# Tuning a nanobody against a Gordonia anti-sigma factor

The target was an anti-sigma factor from Gordonia, or possibly one domain of it.

Target sequence: MAERVSLVRHAIGDVLDDTAVPETSAVDLLLALDAMCSVIIQCSDESRPLTCQCTVGDTHARLRVTGHLVGDVELRRRGYAWRLLDSAVDGLTVASHDDGSVQLSGHKAHRSAD

Starting nanobody, numbered sequentially rather than by an antibody scheme: QVQLVESGGGLVQPRGSLRLSCAASGFTINDYFVSWYRQAPGKEREMVSTILGDRGLKNYSDSVKGRFTISRDNAKNTVYLHMNSLKPEDTAVYYCNALHGGLIPWGQGTQVTVSS

Every structure and outcome here reflects a computational prediction of the interface, not a laboratory measurement.

## Round 1: Leu57→Asn + Gly102→Tyr

Leu57→Asn in CDR2 and Gly102→Tyr in CDR3 were together predicted to weaken binding. In the starting nanobody, Leu57 rested against target Val27, and the Gly102 backbone hydrogen-bonded to target Ser38. The variant could not be placed reliably, so neither substitution could be singled out. The starting design remained the baseline.

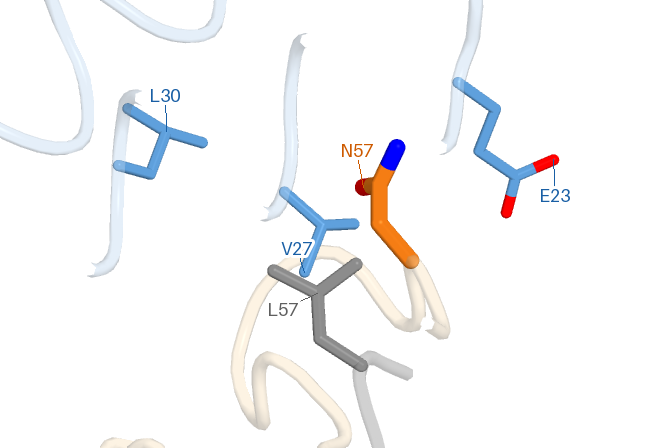
Leu57→Asn near target Glu23, Val27 and Leu30, with the old side chain gray, the new one orange and target residues blue. The close-ups each come from a single predicted structure, whose polar contacts are dashed; the description keeps to bonds found in a majority of the models.

## Round 2: His100→Asn

His100→Asn in CDR3 was computed to be neutral and was not kept. Histidine had touched target Ala2, whereas asparagine hydrogen-bonded to target Arg9. The binder's Gly101 gained a backbone hydrogen bond to target Asp34, but its Glu44 and Asp54 lost salt bridges to target Arg83 and Arg9, respectively. Gains and losses may have canceled.

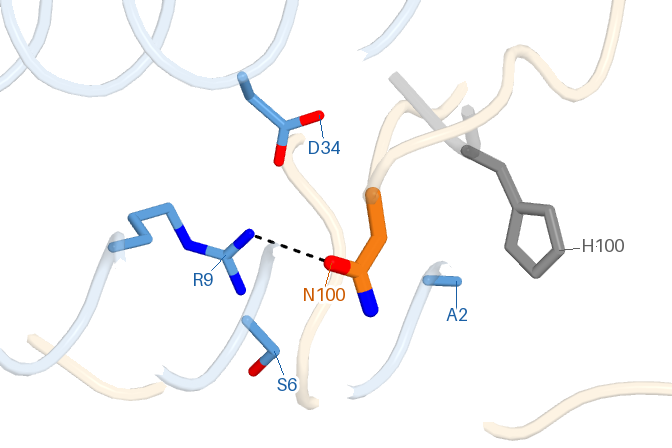
His100→Asn near target Ala2, Arg9 and Asp34, with the old binder laid onto the new pose.

## Round 3: Phe33→Glu

Phe33→Glu in CDR1 left predicted binding about the same, and the baseline stood. Phenylalanine had lain against target Arg9, Leu30, Leu31 and Asp34. Glutamate instead met target Gly79 and Tyr80, hydrogen-bonding to the backbone of Tyr80 and Ala81. Because the nanobody had docked differently, this did not show that the original patch accepted a charge.

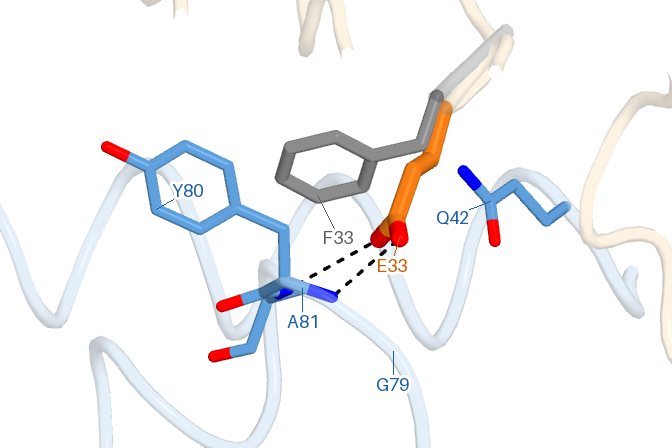
Phe33→Glu near target Gly79, Tyr80 and Ala81, with the old binder laid onto the new pose.

## Round 4: Phe33→Ile + Gly102→Asn

With Phe33→Ile + Gly102→Asn, the nanobody was expected to be a weaker binder and was set aside. No dependable pose emerged to explain why. Isoleucine may have covered target Leu30 and Leu31 less well than a flat ring, or asparagine may have disturbed the loop's backbone bond to target Ser38.

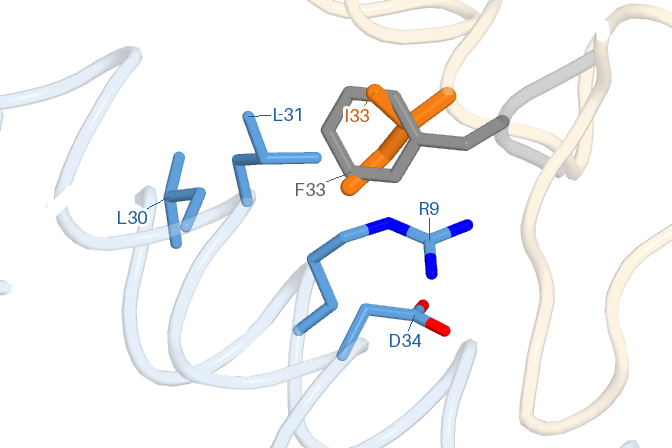
Phe33→Ile beside target Arg9, Leu30, Leu31 and Asp34.

## Round 5: Leu99→Phe

Leu99→Phe in CDR3 was predicted to strengthen binding greatly and became the baseline. Leucine had reached target Asp34 and Leu84. Phenylalanine kept those contacts and added target Leu31, Ala35, Tyr80 and Ala81, suggesting that the larger ring filled a mostly hydrophobic hollow more completely.

Elsewhere, binder Lys58 gained a backbone hydrogen bond to target Glu23, while binder Asn59 and His100 settled against target Thr24 and Val5, respectively. Binder Glu44 lost its salt bridge to target Arg83.

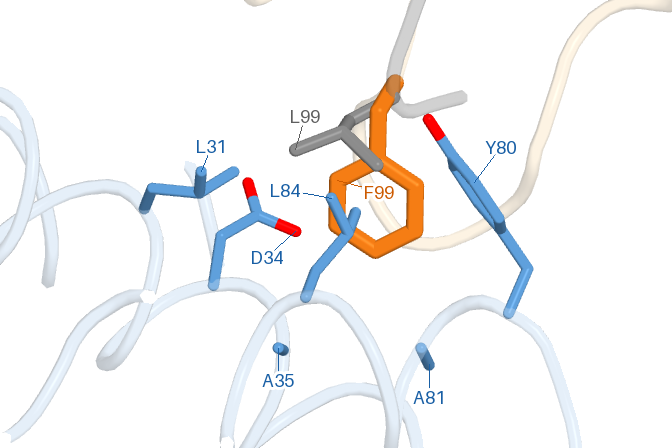
Leu99→Phe among target Leu31, Asp34, Ala35, Tyr80, Ala81 and Leu84, with the old binder laid onto the new pose.

## Round 6: Asp31→Tyr + Asn59→His

Asp31→Tyr in CDR1 plus Asn59→His in CDR2 was computed to be strongly unfavorable, and the pair was dropped. Asp31 had bonded to target Ser6 and Arg9, and Asn59 had touched target Thr24. Either larger side chain might have crowded the interface, but the variant's placement was too uncertain to tell.

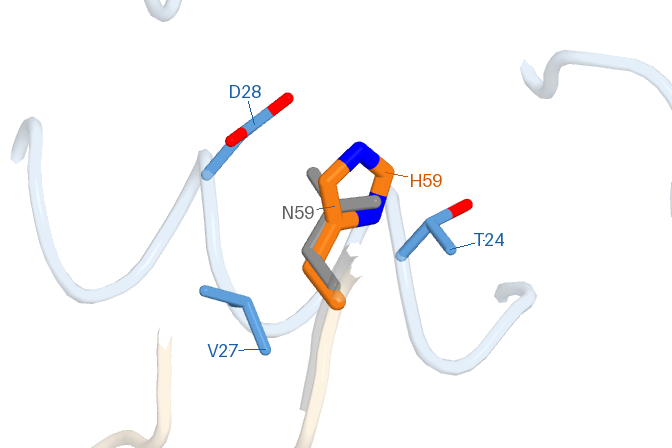
Asn59→His near target Thr24, Val27 and Asp28, with the variant laid onto the earlier design's pose.

## Round 7: Ile104→Ser

Ile104→Ser in CDR3 was computed to be favorable and was carried forward. Isoleucine had made no consistent contact, while serine sat against target Tyr80, which binder Leu103 stopped touching. The backbone hydrogen bond to target Ser38 moved from binder Gly101 to Gly102. The smaller side chain may have let the loop settle more comfortably.

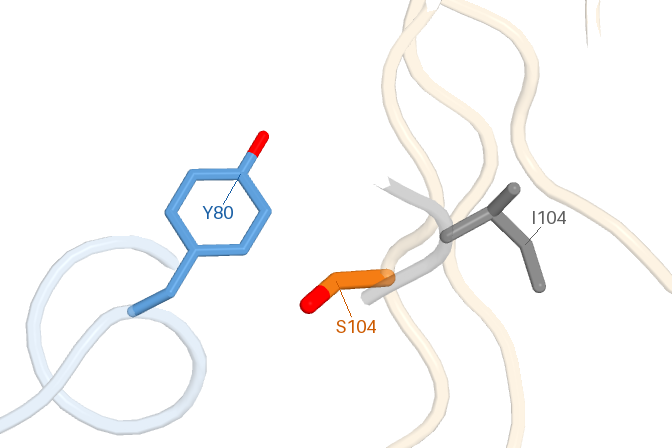
Ile104→Ser beside target Tyr80.

## Round 8: Leu52→Gln + Asp54→Tyr

The CDR2 pair Leu52→Gln + Asp54→Tyr made little difference to predicted binding and was not retained. Leu52 had leaned on target Arg9 and Leu30, while glutamine only grazed Arg9. Tyr54 gave up aspartate's salt bridge to target Arg9 and hydrogen bond to target His10, but still lay against His10. That packing, with a new contact between binder His100 and target Ala2, may have cushioned the losses.

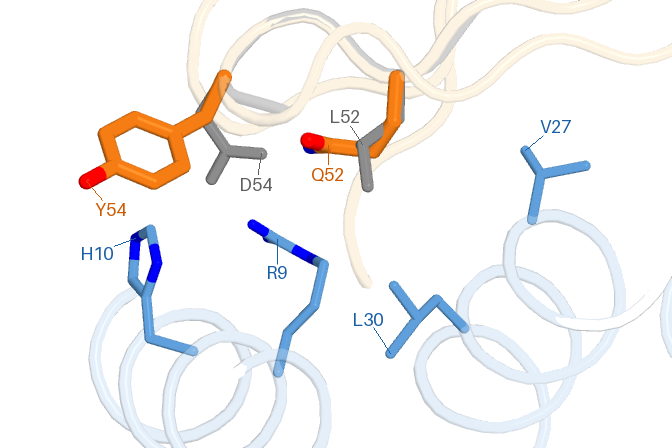
Leu52→Gln + Asp54→Tyr near target Arg9, His10, Val27 and Leu30.

## Round 9: Asp54→Ser

Asp54→Ser was predicted to weaken binding sharply, so aspartate stayed. Serine held neither target Arg9 nor His10. The losses also spread: binder Asp31 lost its hydrogen bond to target Ser6 and salt bridge to target Arg9, and binder Arg55 lost its bond to the target's His10 backbone. In this baseline, a residue able to reach His10 may have steadied the surrounding interface.

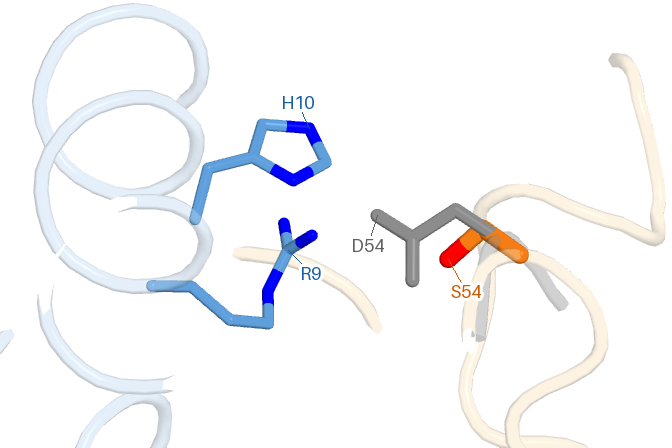
Asp54→Ser beside target Arg9 and His10.

## Round 10: Gly53→Val + Leu103→Arg

The variant carrying Gly53→Val in CDR2 and Leu103→Arg in CDR3 was expected to be a stronger binder and became the baseline. The contacts did not explain the gain. Position 53 had no consistent partner before or after, and position 103 went from none to merely brushing target Ala2. Binder Arg55 lost its bond to the target's His10 backbone, and binder Leu57 left target Ala26. Neither substitution could be credited alone.

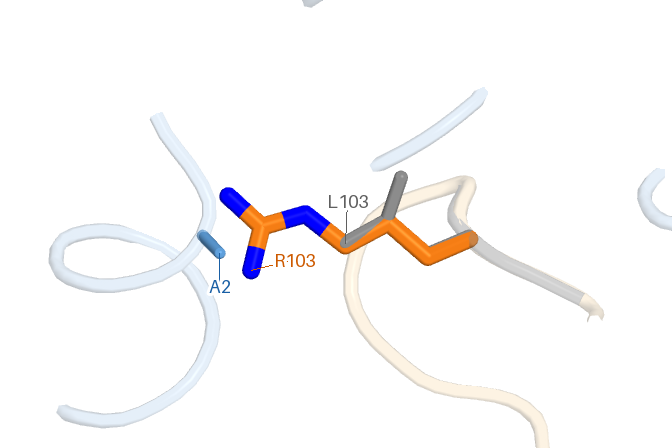
Leu103→Arg beside target Ala2.

## Round 11: Gly101→Leu

Gly101→Leu in CDR3 was computed to be neutral and was not adopted. Leucine preserved the backbone hydrogen bond to target Asp34 and added packing against target Ala2, Val5, Asp34 and Cys37. However, binder His100 traded its contacts with target Ala2 and Val5 for a bond to Ser6, and binder Asp31 lost its salt bridge, though Arg55 regained its bond to target His10. The added bulk seemed largely to displace a neighbor's contacts.

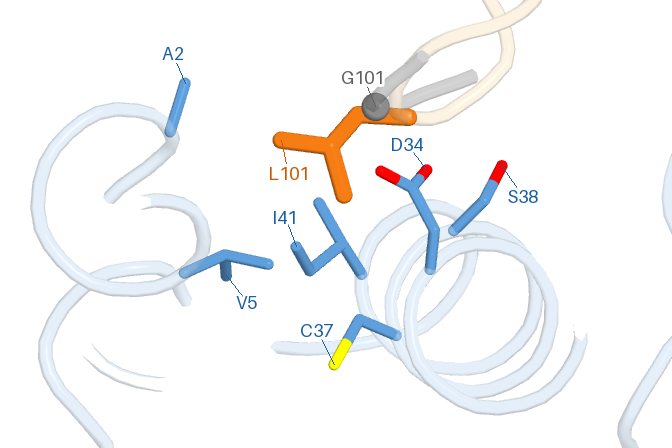
Gly101→Leu among target Ala2, Val5, Asp34 and Cys37.

## Round 12: Asp31→Ser

Predicted binding was essentially unchanged by Asp31→Ser, and the baseline stood. Serine lost the hydrogen bond to target Ser6 and the salt bridge to target Arg9 but kept the backbone hydrogen bond to Arg9. The lost interactions apparently added little, as often happens when polar groups can bond to water instead.

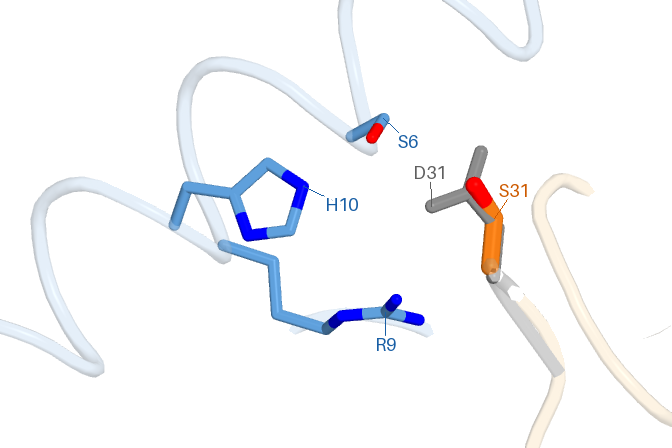
Asp31→Ser near target Ser6, Arg9 and His10.

## Round 13: Arg55→Leu

Arg55→Leu in CDR2 was computed to be unfavorable and was discarded. Arginine had lain over target Gly13, hydrogen-bonded to its backbone and formed salt bridges with target Asp14 and Asp17. Leucine only skimmed target Leu30. This acidic stretch of helix probably suited a long, positively charged side chain.

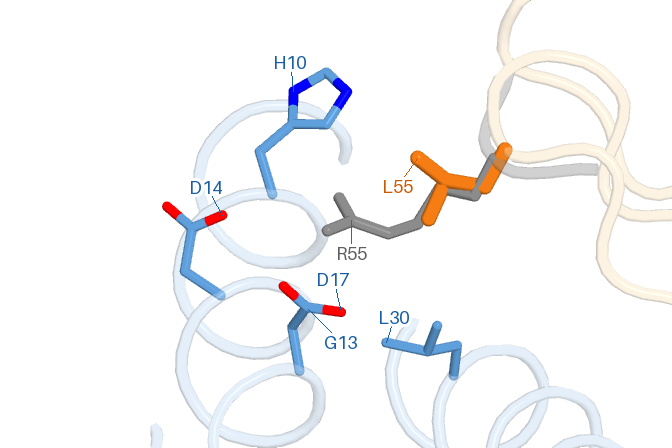
Arg55→Leu near target Gly13, Asp14, Asp17 and Leu30.

## Round 14: Asp54→Ser

Asp54→Ser, now made alongside Val53 and Arg103, was predicted to leave binding about the same and was not kept. In this baseline, aspartate's only steady contact was its salt bridge to target Arg9. Serine lightly touched target Arg9 and His10, and the wider losses of round 9 did not recur. The interface had apparently come to depend less on position 54, a reminder that a substitution's effect can change with the surrounding sequence.

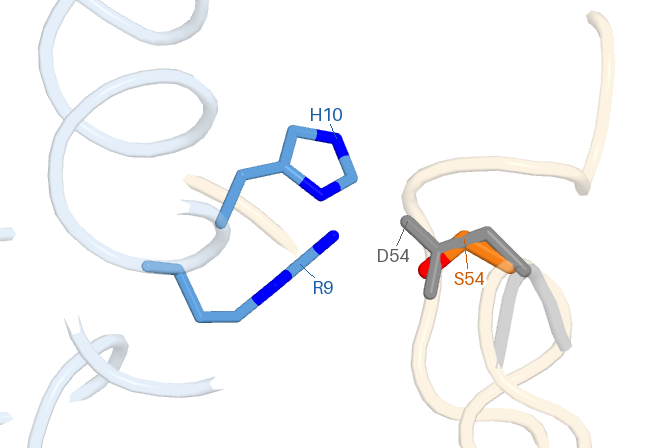
Asp54→Ser near target Arg9 and His10.

## Round 15: Asn59→Arg

With Asn59→Arg, the nanobody was expected to bind about as well as the baseline, which was retained. Asparagine had touched target Thr24 and Val27 and hydrogen-bonded to target Asp28. Arginine left Thr24, lay against Val27 and Asp28, and formed a salt bridge with the latter, while binder Tyr37 gained packing against target Tyr80. The charge pair may simply have replaced an adequate hydrogen bond.

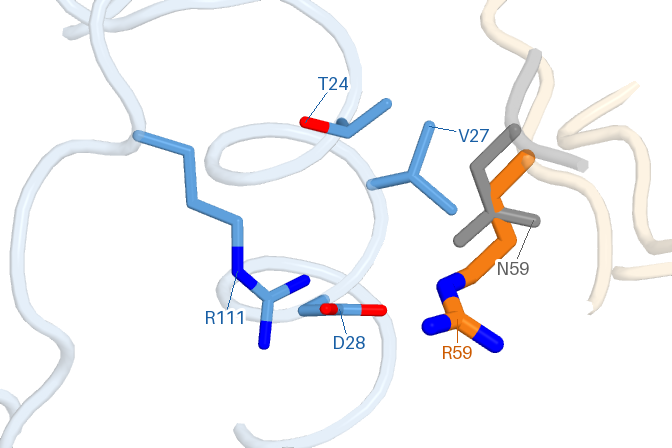
Asn59→Arg near target Thr24, Val27 and Asp28.

## Round 16: Leu57→Lys + Gly102→Ser

Leu57→Lys + Gly102→Ser was predicted to weaken binding and was dropped. Lysine kept leucine's contact with target Glu23 and added a salt bridge to target Asp17. Ser102 only grazed target Ser38, whose hydrogen bond passed to the binder's Gly101 backbone. Binder Asp31 lost its salt bridge and its bond to target Ser6, and binder His100 lost its bond to target Ala2. A disturbed CDR3 was one possible cause, though the pairing left that unresolved.

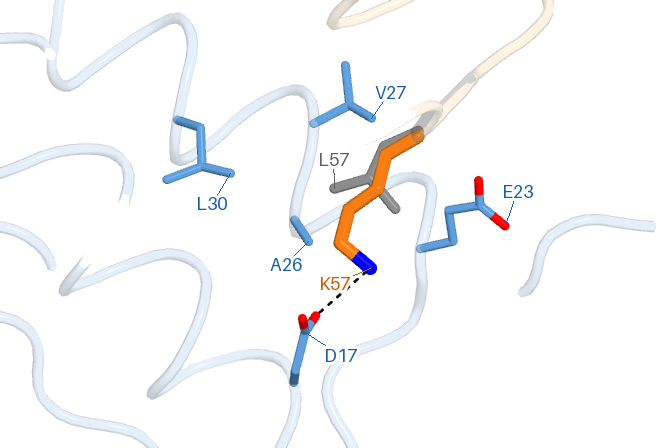
Leu57→Lys near target Asp17, Glu23 and Val27.

## Round 17: Phe99→Leu

The reversal Phe99→Leu was computed to be highly unfavorable, so phenylalanine stayed. Of the ring's broad patch, leucine reached only target Leu84. Binder His100 also slipped off target Val5, and binder Asp31 lost its salt bridge and its bond to target Ser6. Together with round 5, this suggested that the ring anchored the interface.

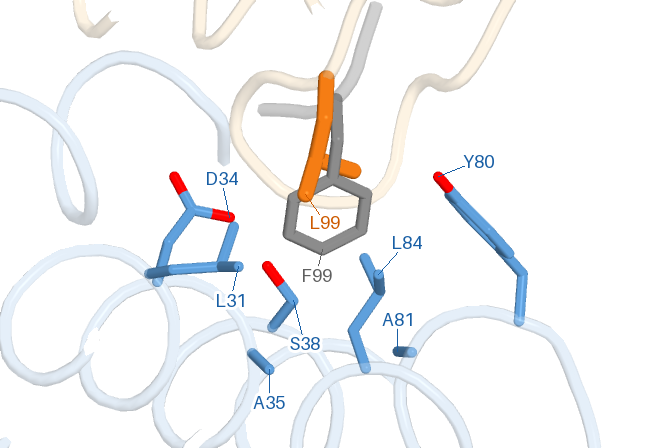
Phe99→Leu among target Leu31, Asp34, Ala35, Tyr80, Ala81 and Leu84.

## Round 18: Asp31→His

Asp31→His was computed to be neutral and was not carried forward. Histidine rested against target Ser6 instead of hydrogen-bonding to it, and the salt bridge to target Arg9 disappeared. As with serine, the backbone bond to Arg9 survived, again suggesting that the negative charge was dispensable.

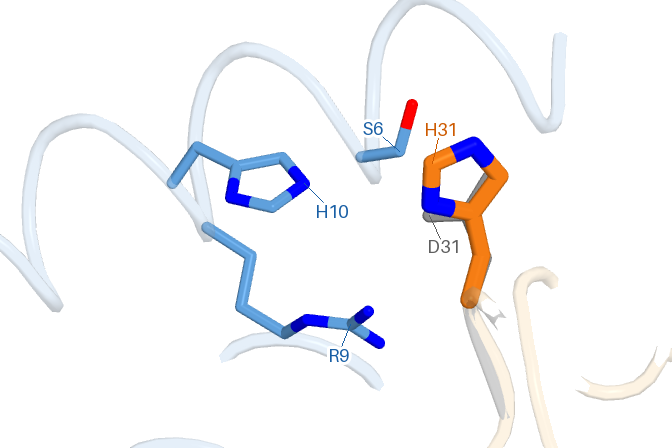
Asp31→His near target Ser6, Arg9 and His10.

## The final design and what the target wants

The best design was the baseline from round 10, carrying Gly53→Val + Leu99→Phe + Leu103→Arg + Ile104→Ser. It was expected to be a much stronger binder than the starting nanobody, and its interface was modelled with confidence.

Final sequence: QVQLVESGGGLVQPRGSLRLSCAASGFTINDYFVSWYRQAPGKEREMVSTILVDRGLKNYSDSVKGRFTISRDNAKNTVYLHMNSLKPEDTAVYYCNAFHGGRSPWGQGTQVTVSS

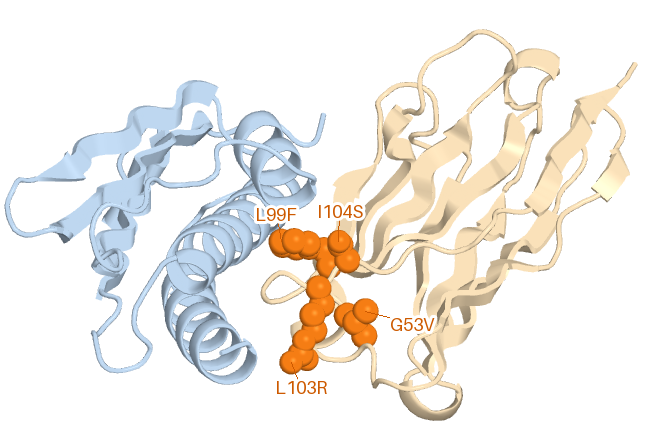
The final complex, with the target pale blue, the binder pale orange and the side chains that differ from the start as orange spheres.

Above all, the predictions favored an aromatic ring at binder position 99, filling the patch around target Leu31, Ala35, Tyr80, Ala81 and Leu84. They also favored a long, positive side chain at binder position 55, facing target Asp14 and Asp17, and a small serine at 104, beside target Tyr80. Binder Val53 and Arg103 were supported only as a pair. Binder Phe33 covered target Leu30 and Leu31, and neither variant that replaced it reliably kept the pose.

The predictions argued against leucine at binder position 55 or 99. They also urged caution at binder Gly102, whose backbone bonded to target Ser38: every variant replacing it fared worse, although each carried a second substitution. Shortening binder Asp54 was costly in one baseline and harmless in another. Binder position 31 tolerated serine or histidine and 59 tolerated arginine, but Tyr31 with His59 was strongly disfavored. Extra packing or a new salt bridge did not by itself ensure stronger predicted binding.